# Binder replacements against a BetI-type repressor domain

The target was the BetI-type transcriptional repressor C-terminal domain-containing protein from Actinomycetes.

Target sequence: MAAALDTISGETVRDAAGHTVAVDELLRCVVQAWSEVLRNDEVRGPAAEGFEKVRASIADALRRGRAAGAVPAAVDPDRGARVVMGLLHGFLLQRVAFGLTDTTGFADDLRAGLIL

Starting minibinder sequence: SEEELKAVVEESAEDLEEFEAAAADEEPDDEEDEEQLSAFADKLLEFLGAPAIEFILTMSREVQKKGIIKNKRNRRILRMFFRILVEKLLAQ

Structure prediction before any mutation:
Amino acid sequence: MAAALDTISGETVRDAAGHTVAVDELLRCVVQAWSEVLRNDEVRGPAAEGFEKVRASIADALRRGRAAGAVPAAVDPDRGARVVMGLLHGFLLQRVAFGLTDTTGFADDLRAGLIL
Amino acid sequence: SEEELKAVVEESAEDLEEFEAAAADEEPDDEEDEEQLSAFADKLLEFLGAPAIEFILTMSREVQKKGIIKNKRNRRILRMFFRILVEKLLAQ
């Protein structure tokens, strides 16, 4: 869970040589795939099923984090996973569209948002 | 399930051959890009379950088949990521 958050929020910022390009370009492809979901009714159903599979994986990670004490006991892993997906997609859009790559405190702020 | 993922991996390996053949005249794959994408794929495999990985493969195949990505570099990156993920899954 935390590493998945770090992957989107932290590790896509820059490698040691200053090149973040491949992962950022892959993330641009993800945004464009959403465009197809929006305009193609035949894709929407299967895409929703796939989104649910990713959400369920995140929910499992939240369960493990809660059992380990890293995620607060008040967090419902199943609902929290959708919140996490929403926040990650929002950060993704800011990053690829506007170059907003600062991840300082993002993981902590994300966790704080799960308990509001 | 893992059984469903295994079937999708085999189908994806077949599609990969077609995608690679279509890209044969394009720029060679960049080693630095491959390293970055490989590290990212490793993290996805570590933290996502089989159903989520299955979805990623299926959506990547669909996006590539429909030609949604118009930018040549982005298409190459998606194809490289797809190849890397398939190869890692076949090695398991």
């Amino acid at each position: 869970m935390a590493a998945a958050l770090d992957t989107i929020s932290g590790e896509t910022v820059r490698d040691a040589a200053g090149h973040t390009v491949a992962v950022d370009e892959l993330l641009r492809c993800v945004v464009q795939a959403w465009s197809e979901v929006l305009r193609n009714d035949e894709v929407r159903g299967p895409a929703a099923e796939g989104f649910e599979k990713v959400r369920a994986s995140i929910a499992d990670a939240l369960r493990r984090g809660r059992a380990a004490g890293a995620v607060p006991a008040a967090v419902d892993p199943d609902r929290g996973a959708r919140v996490v997906m929403g926040l990650l997609h929002g950060f993704l859009l800011q990053r690829v569209a506007f170059g907003l790559t600062d991840t300082t405190g993002f993981a902590d702020d994300l966790r704080a948002g799960l308990i509001l | 399930s893992e059984e469903e993922l295994k079937a999708v991996v085999e189908e994806s390996a077949e599609d990969l051959e077609e995608f690679e053949a279509a890209a044969a005249d394009e720029e060679p794959d960049d080693e630095e890009d491959e390293e970055q994408l490989s590290a990212f794929a490793d993290k996805l495999l570590e933290f996502l379950g089989a159903p989520a990985i299955e979805f990623i493969l299926t959506m990547s195949r669909e996006v590539q088949k429909k030609g949604i990505i118009k930018n040549k570099r982005n298409r190459r990156i998606l194809r490289m990521f797809f190849r890397i993920l398939v190869e890692k899954l076949l090695a398991q």

Every structure and every statement about binding here came from computation, not from experiment.

## I68L + F81M

This mutant was predicted to be tolerated, and the starting sequence remained the best design so far. In a binder loop, Ile68 had rested against target Gln32 and Glu36, whereas leucine kept only Glu36. In binder helix 4, methionine took over the contact of Phe81 with target Leu26. Both replacements preserved hydrophobic character, which may explain the unchanged result.

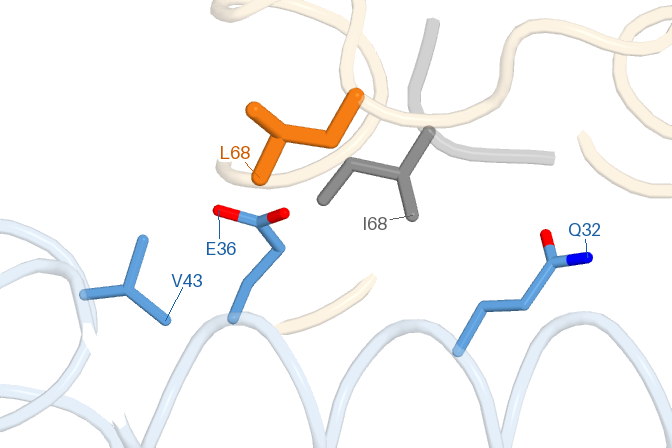
I68L near target Gln32, Glu36 and Val43, with the old side chain gray, the new one orange and target residues blue. Only one of the repeated predictions is pictured each time, with dashes for its possible hydrogen bonds; the discussion ignores those that don't recur across predictions.

## E62V

E62V came out ahead in the prediction and was carried forward. Glu62, in binder helix 3, had made no lasting contact with the target, while valine settled against target Val43. A small nonpolar side chain probably suited that neighbor better than a carboxylate, which is costly to remove from water. Nearby, binder Phe55 also reached target Phe51.

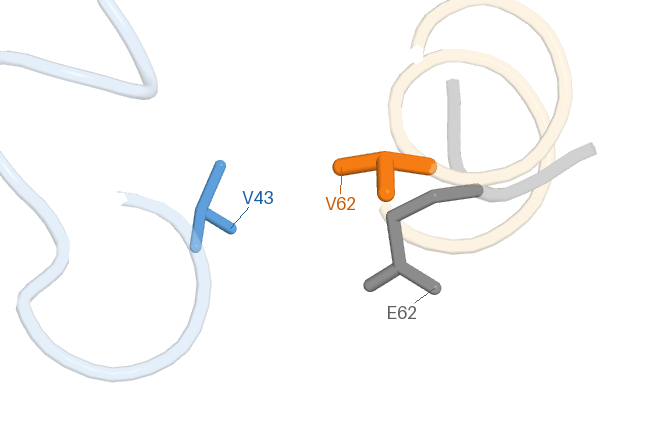
E62V beside target Val43.

## Q36P + F81V

The predicted effect was strongly negative relative to the E62V design. Gln36, in binder helix 2, had hydrogen-bonded to the backbone of target His19, Val21 and Ala22 and lain against Thr20 and Ala22. Proline, which cannot donate such bonds and tends to distort helices, merely touched His19. Val81 still met target Leu26 with a smaller side chain. The lost hydrogen bonds were a plausible cause, though the replacements were not separated.

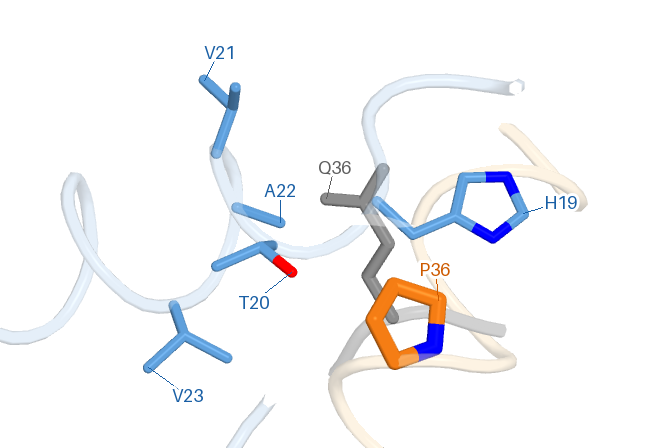
Q36P with the target stretch from His19 to Val23.

## F40I

This replacement was computed to be unfavorable. Isoleucine in binder helix 2 contacted target Val23 and Leu26 just as Phe40 had, but contacts elsewhere disappeared, including binder Pro51 with target Ser57 and binder Phe55 with target Phe51. The broad aromatic ring may have filled this hydrophobic patch better than a shorter, branched side chain.

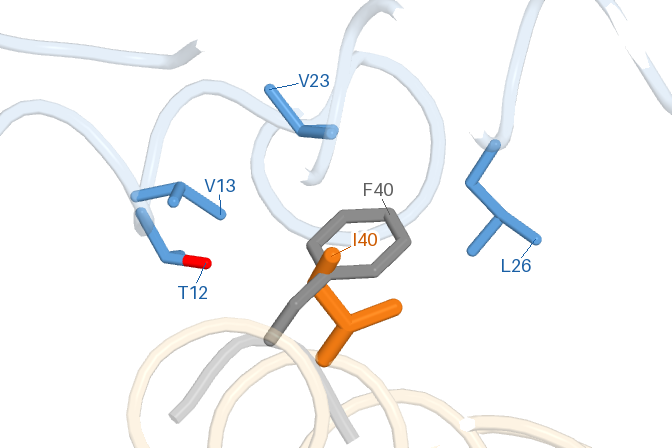
F40I among target Thr12, Val13, Val23 and Leu26.

## F40K + E54S

The mutant came out far behind in the prediction. Lys40 formed a salt bridge with target Glu11 and still touched Val23, but gave up Leu26. In binder helix 3, serine removed the salt bridge from Glu54 to target Lys53 and offered no steady substitute. Either the charge placed on a nonpolar patch or the lost ion pair could have been responsible.

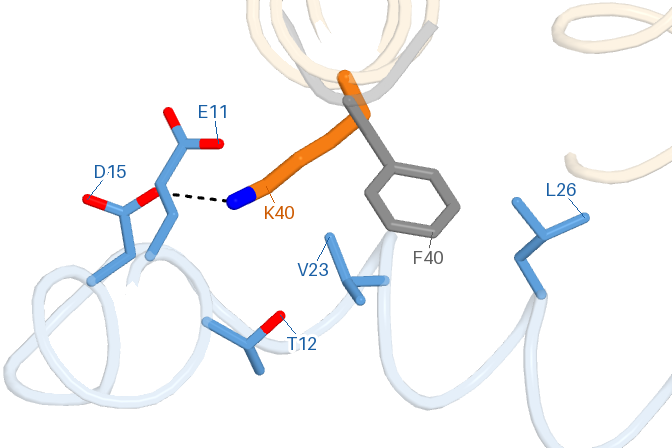
F40K among target Glu11, Thr12, Asp15, Val23 and Leu26.

## F40M + F81L

Together these replacements were predicted to be damaging. Met40 retained target Val23 and Leu26, and Leu81 retained Leu26, so both met the same partners as the phenylalanines had. Binder Asp33 lost target Ala22. As with F40I, hydrophobicity alone seemed insufficient to replace the ring at position 40, although Leu81 may have shared the cost.

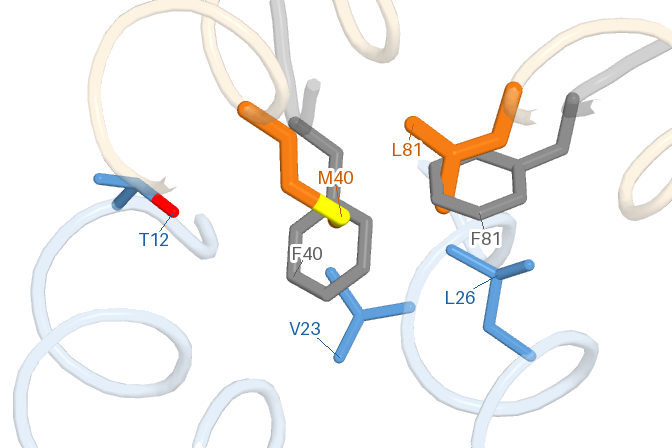
F40M + F81L with target Thr12, Val23 and Leu26.

## E4Q + L37N

The predicted effect of this pair was negative. Glu4, in binder helix 1, had formed a salt bridge with target Lys53, which neutral glutamine only grazed. Leu37, in helix 2, had covered target Ala22 and Leu26, and the polar asparagine hardly reached either. An ionic contact and a hydrophobic one faded together, so neither could be singled out.

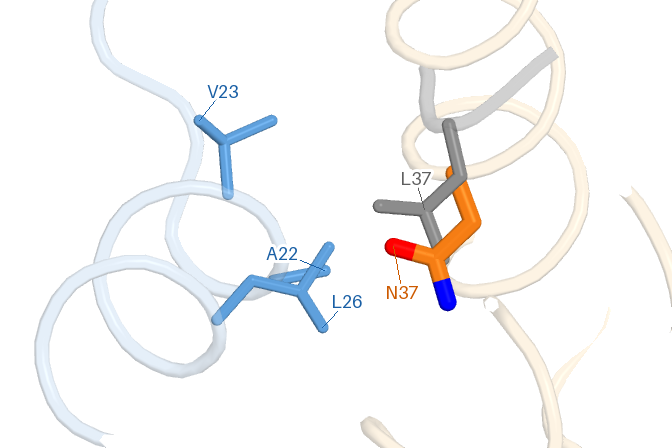
L37N near target Ala22, Val23 and Leu26.

## L78R

L78R was computed to be highly unfavorable. Leu78, in binder helix 4, had only brushed target Leu26 and Cys29, and arginine did the same. Elsewhere, binder Phe47, Phe55 and Ile69 lost target Ala3, Phe51 and Gln32, respectively. The direct contacts did not explain the outcome, but a long, charged side chain in nonpolar surroundings may have disturbed how the binder's helices sat.

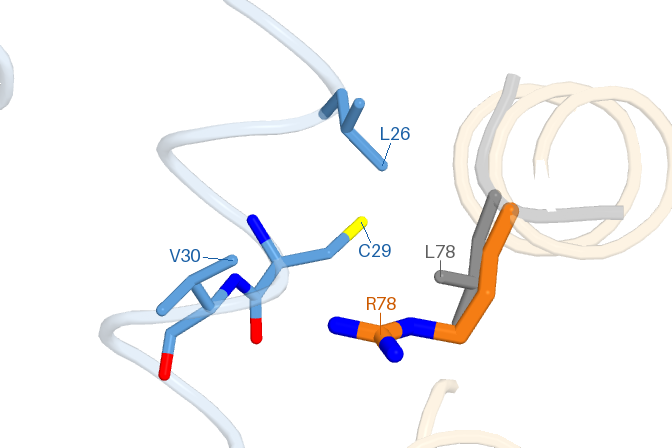
L78R near target Leu26, Cys29 and Val30.

## F47H + N74E

This mutant was predicted to be advantageous and became the best design so far, with E62V retained. In binder helix 2, Phe47 had lain against target Ala3 and Thr7; histidine kept Ala3 and hydrogen-bonded to Thr7. In helix 4, Asn74 had scarcely met target Glu25 and Cys29, whereas glutamate lay along Arg28 and Cys29 and hydrogen-bonded to Gln32. Both replacements matched polar groups with polar partners, and either or both could have supplied the gain.

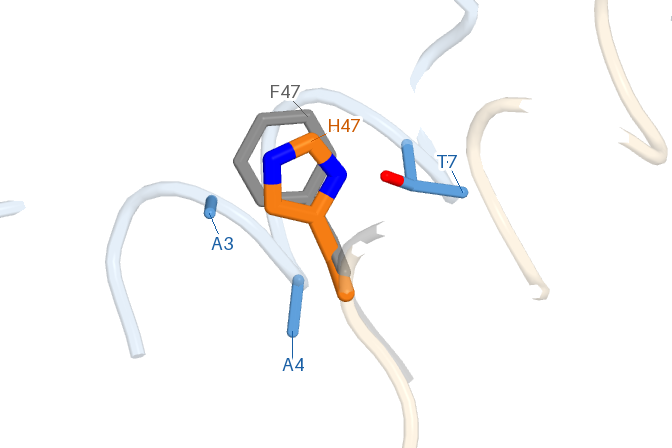
F47H beside target Ala3, Ala4 and Thr7.

## D33W + F81V

The pair came out behind the new best design in the prediction. Tryptophan in binder helix 2 touched only target Ala22, as Asp33 had, so its bulk found no new partner. Val81 stayed on target Leu26, while binder His47 lost target Ala3. Both mutants containing Val81 fared poorly, hinting that valine was too small, but it was never tested alone.

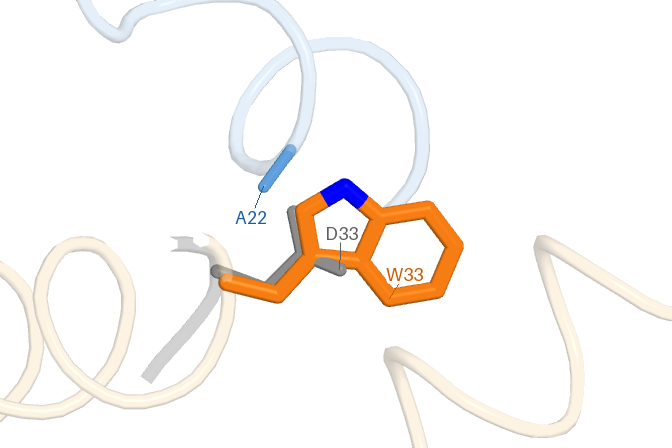
D33W beside target Ala22.

## F55H

The predicted effect was positive, and F55H joined the best design so far. Phe55, in binder helix 3, had contacted target Ala47, Gly50, Phe51 and Val54, and histidine kept all but Phe51. Binder Met59 and Val62 gained target Pro46, and binder Lys43 paired with target Glu11, while contacts with target Cys29, Ala33 and Glu36 dropped away. The smaller ring may have let helix 3 sit differently, though this mixed exchange gave no clear explanation.

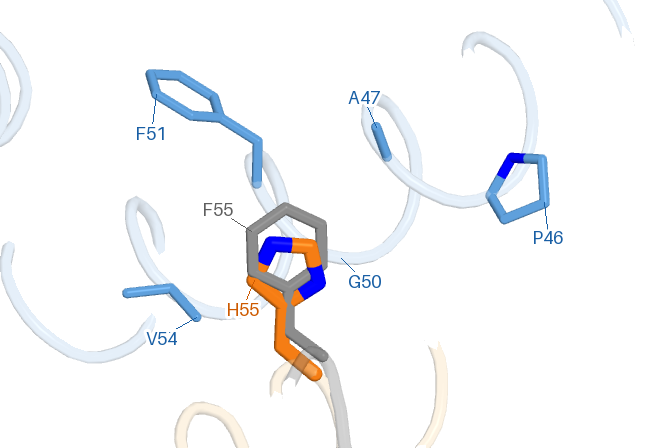
F55H with target Pro46, Ala47, Gly50, Phe51 and Val54.

## A39I + R73D

These replacements were predicted to be tolerated but were not adopted. Ala39, in binder helix 2, had been at the fringe of target Val13, and isoleucine made no consistent contact. In helix 4, aspartate gave up the salt bridge from Arg73 to target Glu25 and scarcely reached that residue. The neutral result despite a charge reversal suggested that this ion pair contributed little.

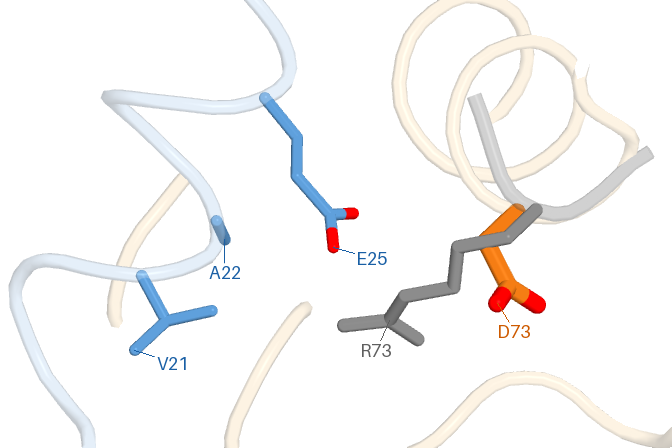
R73D near target Val21, Ala22 and Glu25.

## L48F

L48F was computed to be unfavorable. Leu48, in the loop after binder helix 2, had rested on target Ala4, whereas phenylalanine met Thr7 and Ile8. Binder Met59 and Val62 lost target Pro46, and binder Lys66 lost its packing against target Glu42. The larger side chain may have shifted helix 3 away from these partners.

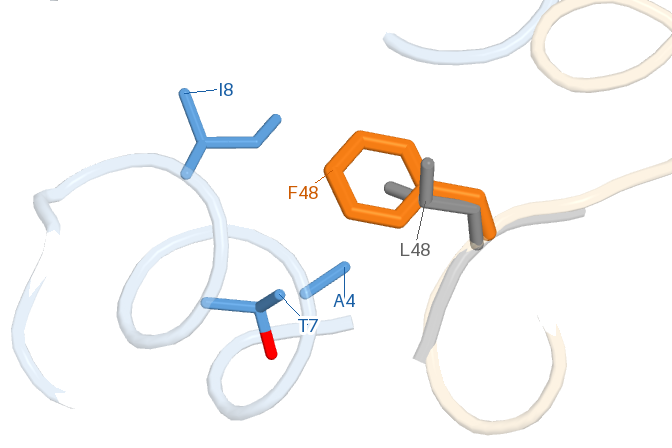
L48F with target Ala4, Thr7 and Ile8.

## A52S + I69L

This mutant was predicted to be severely damaging. In binder helix 3, Ala52 had skimmed target Val54, and serine skimmed Lys53 instead. Leucine at loop position 69 kept the isoleucine's contacts with target Cys29 and Gln32. However, binder Glu4 lost its salt bridge to target Lys53, and binder Pro51 left Lys53 and Ser57. Those losses lay near position 52, suggesting that its new hydroxyl fitted poorly, but an effect of Leu69 could not be excluded.

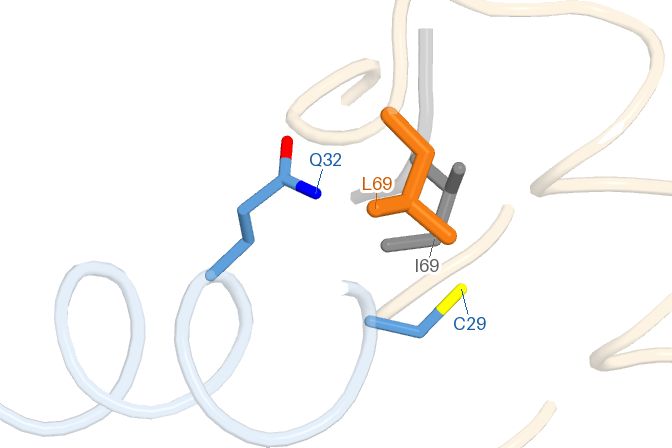
I69L beside target Cys29 and Gln32.

## E35P

The predicted effect of E35P was neutral, and the best design so far stood. Neither glutamate nor proline at this position in binder helix 2 engaged the target steadily. Binder Gln36 lost target Thr20 and binder Lys43 lost its salt bridge to target Glu11, without evident cost. Unlike neighboring position 36, this site had no bonds to the target to forfeit.

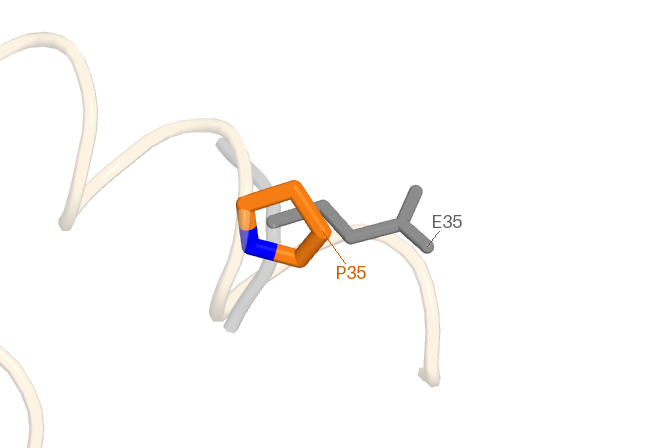
E35P, with no target residue close enough to be drawn.

## L37I

L37I came out level in the prediction and was not kept. Leu37 had touched only target Ala22 in this background, while isoleucine also reached Val23 and Leu26. Binder Lys43 lost its pairing with target Glu11, and binder Ile77 lost target Glu25. Either aliphatic side chain appeared to suit the patch, and the extra partners brought no net benefit.

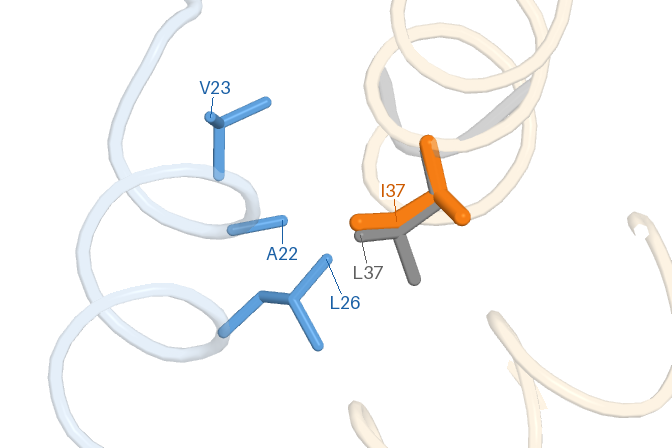
L37I with target Ala22, Val23 and Leu26.

## The final design and the target's preferences

The best design overall carried F47H, F55H, E62V and N74E. It came out far ahead of the start in the prediction, with a confidently modelled interface.

Final sequence: SEEELKAVVEESAEDLEEFEAAAADEEPDDEEDEEQLSAFADKLLEHLGAPAIEHILTMSRVVQKKGIIKNKRERRILRMFFRILVEKLLAQ

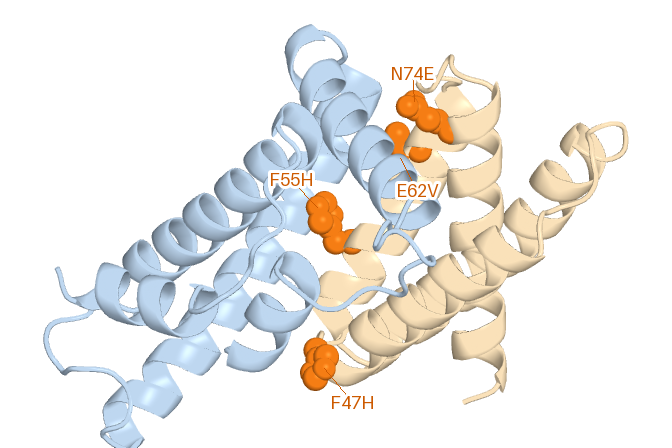
The final complex, with the target pale blue, the binder pale orange and the side chains that differ from the start shown as orange spheres.

The predictions favored hydrophobic coverage of target Ala22, Val23 and Leu26 by binder positions 37, 40, 77 and 81. Phenylalanine was preferred at 40, leucine or isoleucine served at 37, and methionine was accepted at 81 alongside I68L. Along binder helix 3, they favored histidine at 55 over target Ala47, Gly50 and Val54, and valine at 62 against target Val43 and Pro46.

Polar contacts complemented these surfaces. Binder Gln36 bonded to the backbone of target Val21 and Ala22, and binder Glu4 and Glu54 paired with target Lys53, although none was tested alone. His47 and Glu74 were favored as a pair, the first beside target Ala3 and Thr7, the second ending with a salt bridge to Arg28 and a hydrogen bond to Gln32. The salt bridges from binder Lys43 and Arg73 appeared dispensable.

The predictions argued against arginine at binder position 78, phenylalanine at 48 and isoleucine at 40. With less certainty, because these came in pairs, they also disfavored proline at 36, asparagine at 37, lysine or methionine at 40, valine at 81, and serine at 52 combined with leucine at 69.